Substitutions in a minibinder against an AsnC family regulator

The target is a bacterial transcriptional regulator of the AsnC family.

Target sequence: MSSRPLDQVDLAILRQLQDDGRRSFTDIASALGLSVGTIRNRFTRLLEDGTLHVIGRADPHRVGFHAPANVHIAVRPPQLITAAAAQIADLPETSYVAIVSGPYDLEVDVMCRDLAHLTELVTERLPRIPGVADTHTSLILRVVKYAQPNLELLHPEAQGAAEGDADTTDPNPSP

Starting binder sequence: SNEEKKIQLMIEVIKEEYGGDSEEKANKVLEVLKSMSPDERKEIVSKFGKSDEKGQKKQIELMLQYYEMMKAQQQ

Structure prediction before any mutation:
């Protein structure tokens, strides 16, 4: 909302990092034909405005989460949906909480150590949250794909007329 | 024993919920319970005995899904 529109350089940096999050500023600069200082300044701004997150993601099963599950939650009355979502998002087991359309109101991924942990969460803790009327739980048997959005599915970056007007206000560099 | 009584309660709920499939599903639940450590099994059966009917049905469904996961991992 408050962020400036992304330009072609920003998108190119994001594409480089989606391919390899450890790619050095030197390699990105070489690939894009830009200075390392330019890459560093853009990277910093992308982090600060929340466009870019850099994280290490561990495989949940390999580190000890042996009962991962997706939980769909019905919330009644509907006026409680936002408050219920916030309380559920505060649970340490949740890794994803979304308000969704359809017969359920929330979609939640939970990472639990074992079946007893998942059972406690679903049968004891979730029902105590005001408005939680029903849950449907699916154990995740195997994760087949986990990926970032493919930026190549967006429009070609060469929309020059619109970008040219928007690109005149971004001072360079930042610290 | 108290654990045995709670396991028998699970078997009775399975019979009510599933009817004709109940023997197969009961065997699956028993296999899941056997796969657990003694501490985890005790916790699960204790929670089942304290749960209302809705919670008991959800717990049985989770155990049946866990059985499916166990068998998928053996392939």
């Amino acid at each position: 909302m408050s962020s400036r529109p992304l330009d072609q350089v920003d998108l190119a940096i994001l594409r480089q990092l989606q391919d390899d999050g450890r790619r050095s500023f030197t390699d990105i600069a070489s690939a894009l034909g830009l200075s390392v200082g330019t890459i560093r300044n853009r990277f910093t701004r992308l982090l600060e405005d929340g466009t870019l997150h850099v994280i290490g993601r561990a495989d949940p099963h390999r580190v000890g989460f042996h009962a991962p599950a997706n939980v769909h939650i019905a919330v009644r009355p509907p006026q409680l949906i936002t408050a219920a979502a916030a309380q559920i998002a505060d649970l340490p087991e949740t890794s994803y909480v979304a308000i969704v359309s359809g017969p359920y109101d929330l979609e939640v991924d939970v990472m639990c150590r074992d079946l007893a942990h998942l059972t406690e969460l679903v049968t004891e803790r979730l029902p105590r949250i005001p408005g939680v009327a029903d849950t449907h739980t699916s154990l995740i048997l195997r994760v087949v794909k986990y990926a970032q959005p493919n930026l190549e599915l967006l429009h070609p970056e060469a929309q020059g007329a619109a970008e040219g007007d928007a690109d005149t206000t971004d001072p360079n560099p930042s610290p | 024993s108290n654990e045995e009584k709670k396991i028998q309660l699970m078997i009775e709920v399975i019979k009510e919920e599933y009817g004709g499939d109940s023997e197969e599903k009961a065997n699956k639940v028993l296999e899941v319970l056997k796969s657990m450590s003694p501490d985890e099994r005790k916790e699960i059966v204790s929670k089942f005995g304290k749960s209302d009917e809705k919670g008991q049905k959800k717990q049985i469904e989770l155990m049946l899904q866990y059985y499916e996961m166990m068998k998928a991992q053996q392939q």

No binding measurements enter this document; every structure and every effect is a computed prediction.

1. Lysine 58 to leucine, glutamate 61 to tyrosine and glutamine 65 to aspartate: good or bad idea for binding? On the binder's fourth helix, Lys58 forms a salt bridge with target Asp134 and hydrogen-bonds to Thr135. Binder Glu61 grazes target His136, and Gln65 bonds to the target backbone at Thr137 and Leu139. Result: Bad idea; predicted binding drops sharply, and no reliable complex emerges. Removing hydrogen-bond donors from along the target's strand is a plausible cause. The starting design remains the baseline.

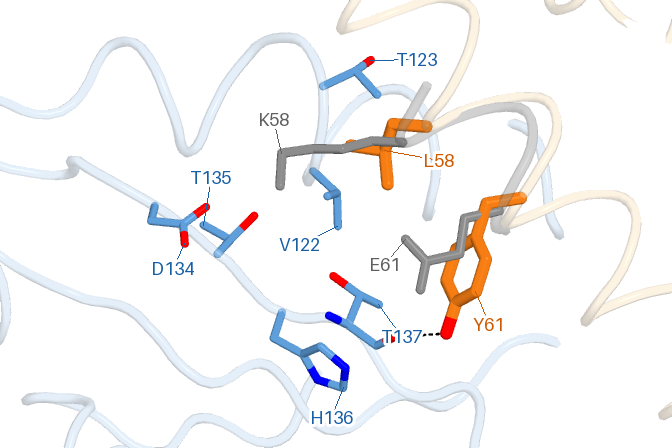
Lysine 58 to leucine and glutamate 61 to tyrosine near target Asp134, Thr135 and His136, with old side chains gray, new ones orange and target residues blue. Dashes in these pictures mark polar contacts in a single prediction; some don't hold up in repeat predictions, and the text doesn't count them.

2. True or false: with lysine 58 to arginine and glutamate 68 to arginine, the mutant binds less well than the baseline? Lys58 holds target Asp134 and Thr135, while binder Glu68 only brushes target Leu141. Result: True, it is predicted to bind less well, and its placement is uncertain. Arginine keeps the charge at 58, so shape may matter too, although either substitution could be responsible.

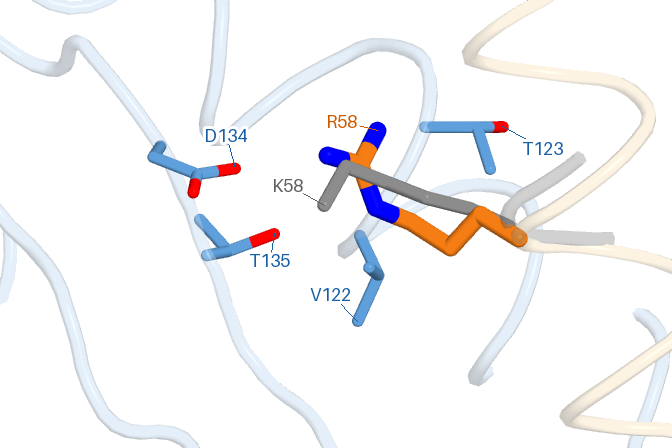
Lysine 58 to arginine beside target Asp134 and Thr135.

3. Tighter or looser binding after isoleucine 44 to leucine, lysine 47 to leucine and alanine 72 to tyrosine? On the binder's third helix, Ile44 rests on target Leu115 and Ala116, and Lys47 lies against target Glu120 while pairing with Glu124. Ala72, on its fourth helix, has no steady partner. Result: Much tighter, by prediction. Leu44 keeps the same partners, Leu47 trades the salt bridge for packing on target Thr119, and Tyr72 reaches target Leu141 and Arg142, hydrogen-bonding to the latter. Broader nonpolar contact probably helps, though the credit cannot be divided. This mutant becomes the baseline.

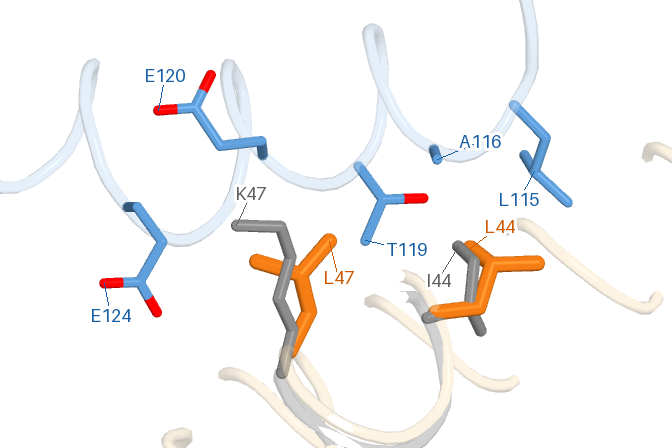
Lysine 47 to leucine and isoleucine 44 to leucine facing target Leu115, Ala116, Thr119 and Glu120.

4. Are glutamate 43 to aspartate, leucine 47 to glutamate and lysine 54 to histidine a help, a hindrance or neither? Glu43 touches target Ala116, Leu47 covers target Thr119 and Glu120, and Lys54 engages target Asp134 and the Ala133 backbone. Result: A large hindrance to predicted binding. Asp43 scarcely reaches the target, His54 loses its partners, and Glu47 sits near target Glu124. Charge repulsion and the missing salt bridge likely both contribute.

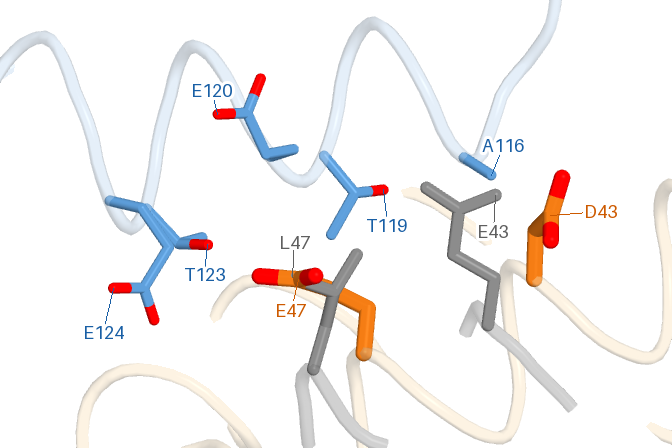
Leucine 47 to glutamate and glutamate 43 to aspartate near target Ala116, Glu120 and Glu124.

5. Glutamate 40 to arginine and glutamine 65 to leucine: good or bad idea? Glu40 bonds to the target backbone at Leu115 and Ala116 but lies near the like-charged Asp114. Gln65 bonds to the target's strand and touches Leu139. Result: Neither, really; predicted binding holds steady, so the baseline stays. Arg40 pairs with target Asp114 but approaches the positive Arg113, and Leu65 keeps only the packing. Gains may offset the lost backbone bonds.

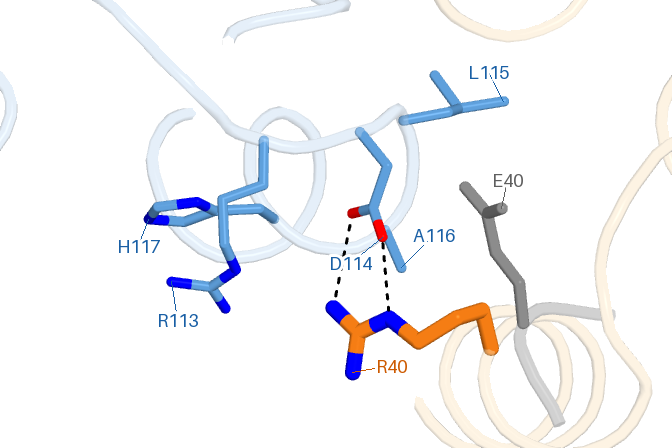
Glutamate 40 to arginine beside target Arg113 and Asp114.

6. True or false: valine 32 to alanine, leucine 62 to phenylalanine and glutamate 68 to aspartate weaken binding? Val32 skims target Leu115, Leu62 sits on target Thr119 and Thr137, and Glu68 now leans on target Leu141. Result: True, predicted binding is far weaker. Ala32 and Asp68 fall out of contact, while Phe62 adds target Val122. The ring may fit poorly despite touching more, or the shortened side chains may be to blame.

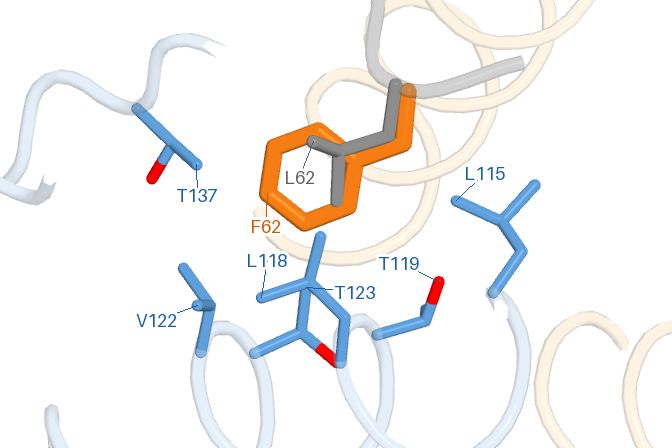
Leucine 62 to phenylalanine among target Thr119, Val122 and Thr137.

7. Tighter or looser after lysine 50 to arginine and glutamine 59 to alanine? Lys50, on the binder's third helix, hardly meets target Glu124; Gln59, on its fourth, presses on target Thr119 and Thr123. Result: Tighter in the prediction. Arg50 forms a salt bridge with target Glu124, and Ala59 makes only glancing contact. Binder Leu44, Leu47 and Lys58 gain packing on target Thr119, Glu124 and Val122, respectively. The new charge pair, a closer fit around alanine, or both could explain this. This mutant becomes the baseline.

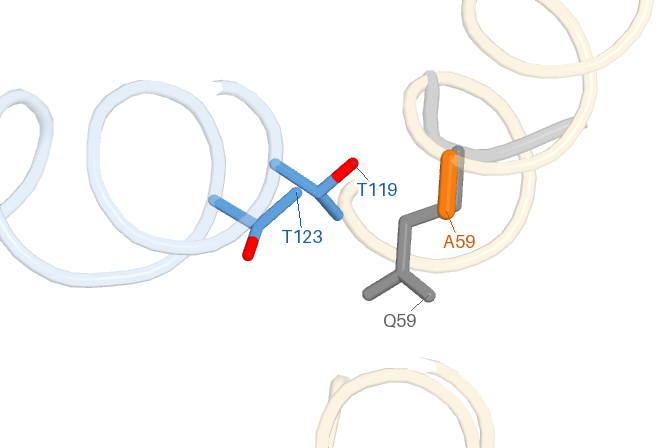
Glutamine 59 to alanine opposite target Thr119 and Thr123.

8. What is the verdict on glutamate 43 to lysine, methionine 69 to tyrosine and methionine 70 to leucine: help, hindrance or neither? Glu43 touches target Ala116 near the acidic Glu120, Met69 lies on target Leu141, and Met70 has no steady partner. Result: Neither, as modelled, and the baseline stays. Lys43 removes the like-charge pairing, and Leu70 stays out of contact. Tyr69 bonds to target His61 and the His66 backbone and adds packing on Leu139. The contacts do not explain the lack of gain.

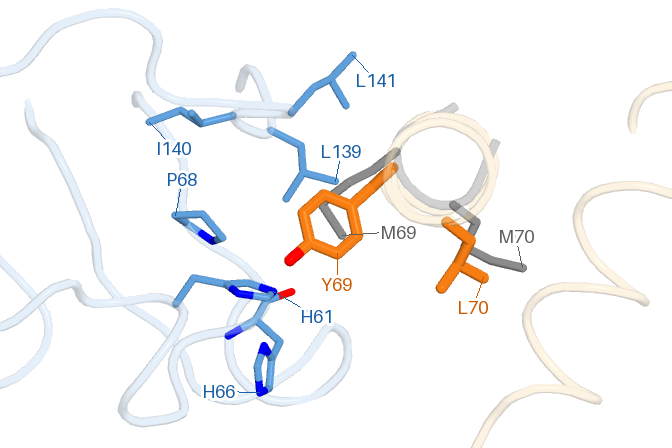
Methionine 69 to tyrosine and methionine 70 to leucine, with target His61, His66, Leu139 and Leu141.

9. Lysine 58 to leucine, leucine 62 to alanine and glutamine 73 to threonine: good or bad idea? Lys58 engages target Val122, Asp134 and Thr135. Leu62 nestles among target Leu118, Thr119, Val122 and Thr137, while Gln73 grazes target Leu141. Result: Bad idea; predicted affinity falls steeply, with no dependable binding arrangement. Losing a charged anchor and hollowing out the neighboring nonpolar contact probably compound each other.

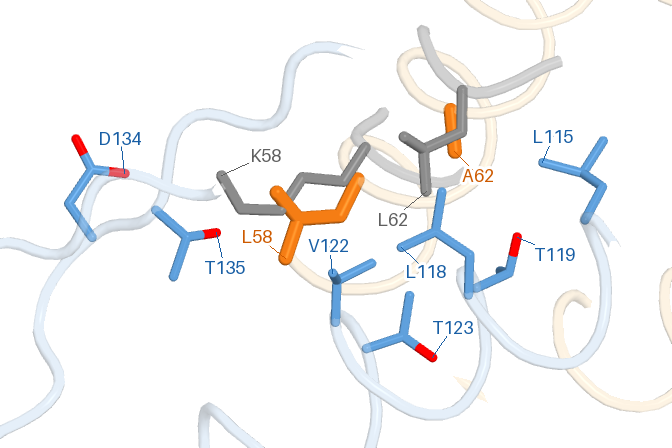
Leucine 62 to alanine and lysine 58 to leucine near target Leu118, Val122 and Asp134.

10. True or false: leucine 62 to tyrosine, glutamate 68 to proline and glutamine 73 to lysine leave binding weaker? Leu62 fills the patch around target Leu118 and Val122; Glu68 and, faintly, Gln73 touch target Leu141. Result: True, and the predicted loss is large. Tyr62 hydrogen-bonds to target Thr137 but loses Leu118, and neither Pro68 nor Lys73 holds a contact. Binder Leu44, Leu47 and Lys58 also lose packing. The ring may wedge the surfaces apart, and proline may distort the helix.

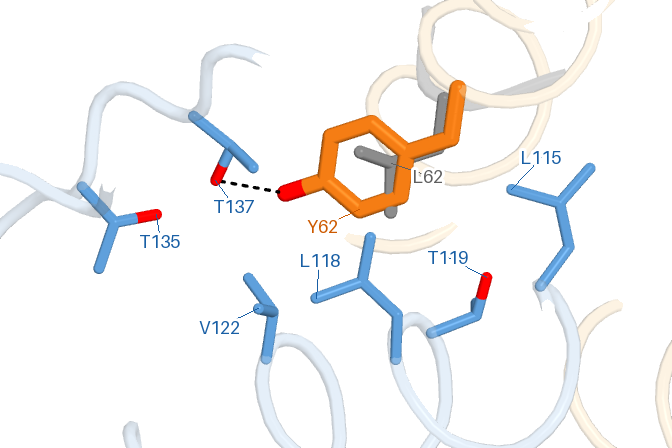
Leucine 62 to tyrosine among target Leu118, Thr119, Val122 and Thr137.

11. Tighter or looser after glutamate 40 to tyrosine and lysine 58 to isoleucine? Glu40 bonds to the target backbone at Leu115 and Ala116, and Lys58 ties down target Asp134 and Thr135. Result: Far looser, by prediction. Tyr40 merely rests on target Asp114, and Ile58 on target Thr123. Since mutant 5 tolerates losing the bonds at 40, the missing lysine is the likelier cause.

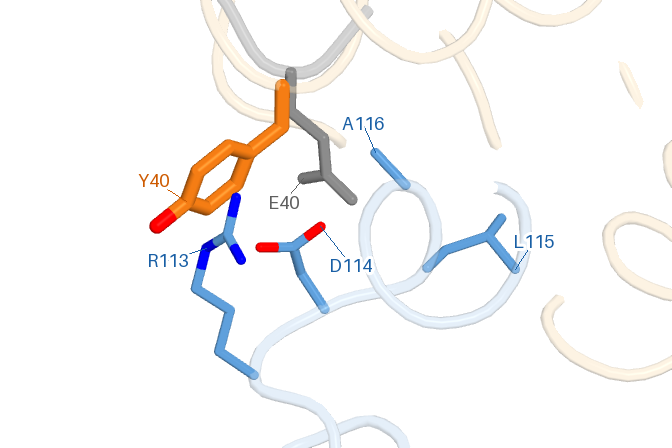
Glutamate 40 to tyrosine near target Asp114, Leu115 and Ala116.

12. Are isoleucine 60 to valine and methionine 69 to tyrosine a help, a hindrance or neither? Ile60 makes no lasting target contact, and Met69 touches target Leu141. Result: Neither; predicted binding barely moves, and the baseline stays. Val60 has no partner either. Tyr69 again bonds to target His61 and His66, and also packs on Pro68. Burying polar groups costs them their bonds to water, which may cancel the benefit.

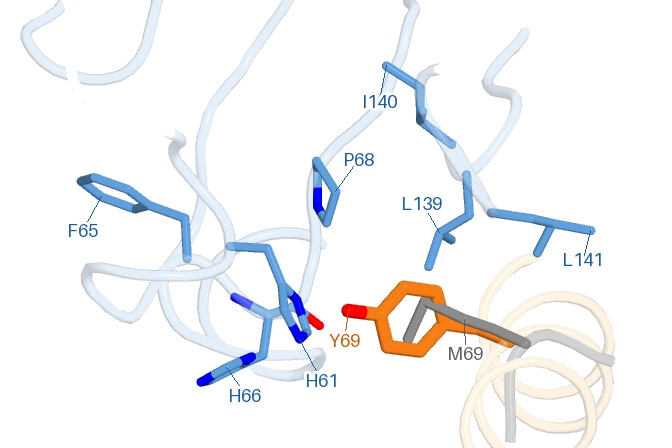
Isoleucine 60 is not the focus of this view of methionine 69 to tyrosine beside target His61, His66, Pro68 and Leu141.

13. Methionine 36 to tyrosine, glutamate 40 to aspartate and methionine 69 to alanine: good or bad idea? Met36, in a binder loop, covers target Leu115; Glu40 meets target Asp114 through Ala116; Met69 covers target Leu141. Result: Bad idea; predicted binding drops. Tyr36 bonds to the backbone of target Leu115, but Asp40 loses contact and Ala69 only skims target Leu139 and Leu141. Shorter side chains at both ends of the interface probably cost more than the new bond returns.

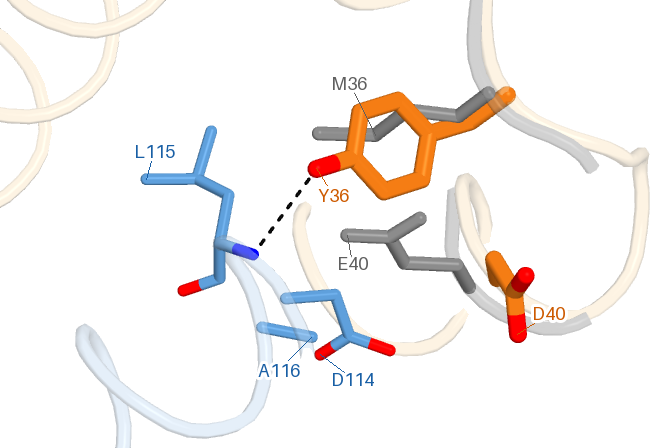
Glutamate 40 to aspartate and methionine 36 to tyrosine near target Asp114, Leu115 and Ala116.

14. True or false: with glutamate 43 to glycine, lysine 58 to tyrosine and tyrosine 66 to glutamate, binding falls below the baseline? Glu43 touches target Ala116, Lys58 pairs with target Asp134, and Tyr66 lies across target Leu115 and Leu139. Result: True, far below in the prediction, and the binder finds no convincing position. Each substitution is suspect: glycine destabilizes helices, tyrosine cannot form the salt bridge, and glutamate puts charge against leucines.

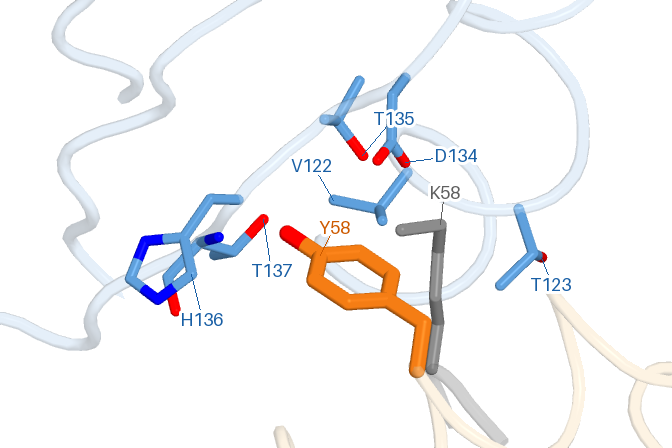
Lysine 58 to tyrosine near target Asp134 and Thr135, with the mutant overlaid on the baseline's pose.

15. Tighter or looser after glutamate 40 to asparagine, leucine 47 to methionine and leucine 62 to isoleucine? Glu40 lies against target Asp114, Leu47 spans target Thr119, Glu120 and Glu124, and Leu62 occupies the patch by target Val122. Result: Neither, by prediction, so the baseline stays. Asn40 hydrogen-bonds to target Asp114, Met47 adds target Ala116, and Ile62 loses Thr119 but keeps its other target partners. Similarly sized nonpolar side chains appear to serve at 47 and 62.

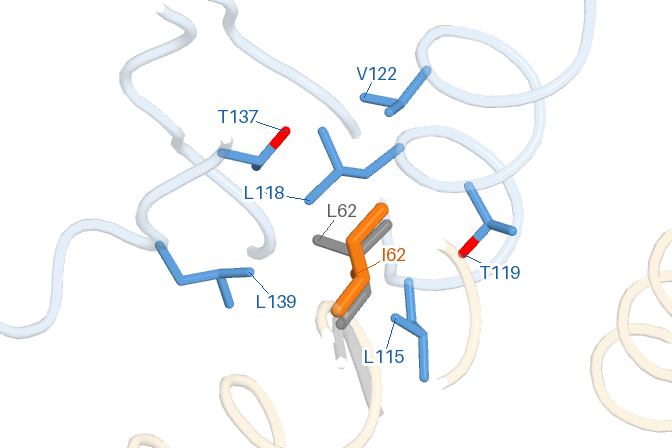
Leucine 62 to isoleucine among target Leu118, Val122 and Thr137.

16. What is the verdict on leucine 44 to tyrosine, leucine 47 to alanine and leucine 62 to alanine: help, hindrance or neither? These leucines surround target Thr119, with Leu44 also on target Leu115 and Ala116. Result: A severe hindrance to predicted binding, leaving no trustworthy model of the complex. The alanines probably leave gaps in the central packing, and tyrosine may crowd what remains.

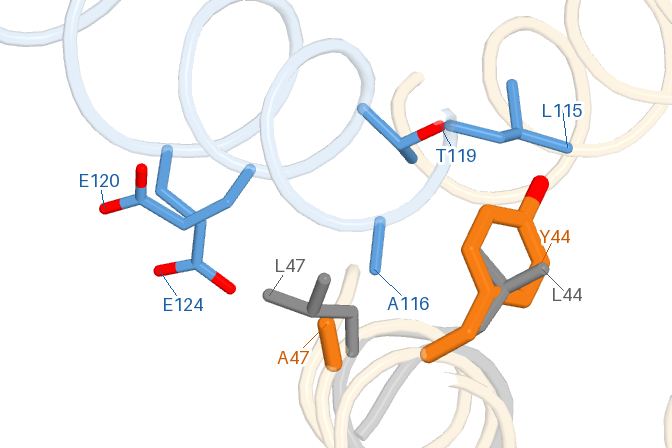
Leucine 44 to tyrosine and leucine 47 to alanine facing target Leu115, Ala116, Thr119 and Glu120.

17. Glutamate 40 to glutamine and glutamate 68 to lysine: good or bad idea? Glu40 bonds to the target backbone next to Asp114, and Glu68 leans on target Leu141. Result: Neither, really; predicted binding holds, and the baseline stays. Gln40 exchanges its backbone bonds and charge repulsion for a hydrogen bond to target Asp114. Lys68 still touches target Leu141, suggesting that this contact depends more on reach than on charge.

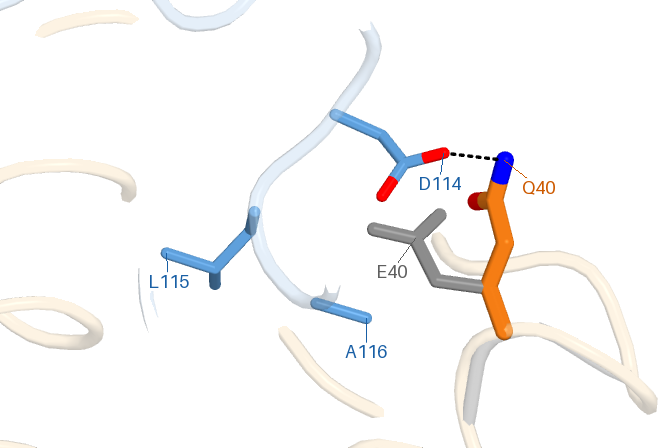
Glutamate 40 to glutamine beside target Asp114, Leu115 and Ala116.

18. True or false: serine 22 to alanine, methionine 69 to tyrosine and tyrosine 72 to phenylalanine weaken binding? Ser22 has no steady target contact, Met69 touches target Leu141, and Tyr72 rests on target Leu141 and Arg142. Result: False; the mutant is predicted to bind about as well, and the baseline stays. Ala22 remains out of contact, Tyr69 again reaches target His61, and Phe72 keeps the same partners. The hydroxyl at 72 seems dispensable.

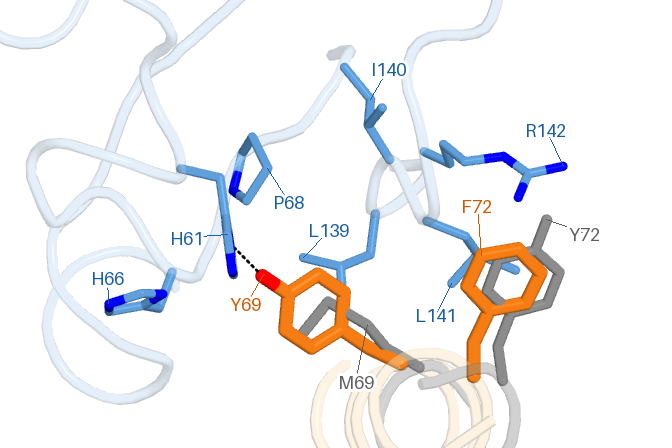
Methionine 69 to tyrosine and tyrosine 72 to phenylalanine near target His61, Leu141 and Arg142.

The best design is mutant 7, which carries Leu44, Leu47, Arg50, Ala59 and Tyr72. Its interface is modelled with confidence, and it is predicted to bind far better than the starting design.

Final binder sequence: SNEEKKIQLMIEVIKEEYGGDSEEKANKVLEVLKSMSPDERKELVSLFGRSDEKGQKKAIELMLQYYEMMKYQQQ

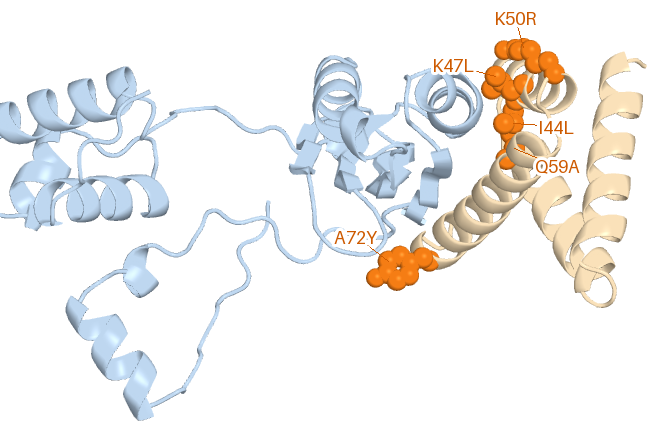
The whole final complex, with the target pale blue, the binder pale orange and side chains that differ from the start as orange spheres.

The predictions favor medium-sized nonpolar side chains at binder positions 44, 47 and 62, against the target helix from Leu115 to Glu124. They favor positive charges facing the target's acids: Arg50 for Glu124, and Lys54 and Lys58 for Asp134 and the adjoining backbone. Alanine suits binder position 59, at least alongside Arg50. Target Leu139, Leu141 and Arg142 are well covered by binder Tyr66, methionine or tyrosine at 69, and an aromatic ring at 72. Binder position 40 accepts glutamate, glutamine, asparagine or arginine.

The predictions argue against replacing binder Lys58, putting alanine or an aromatic ring at 62, placing acids at 47 or 66, and introducing proline or glycine into the contacting helices. Every mutant combines substitutions, so these preferences are inferences, firmest where they recur, as at 58 and 62.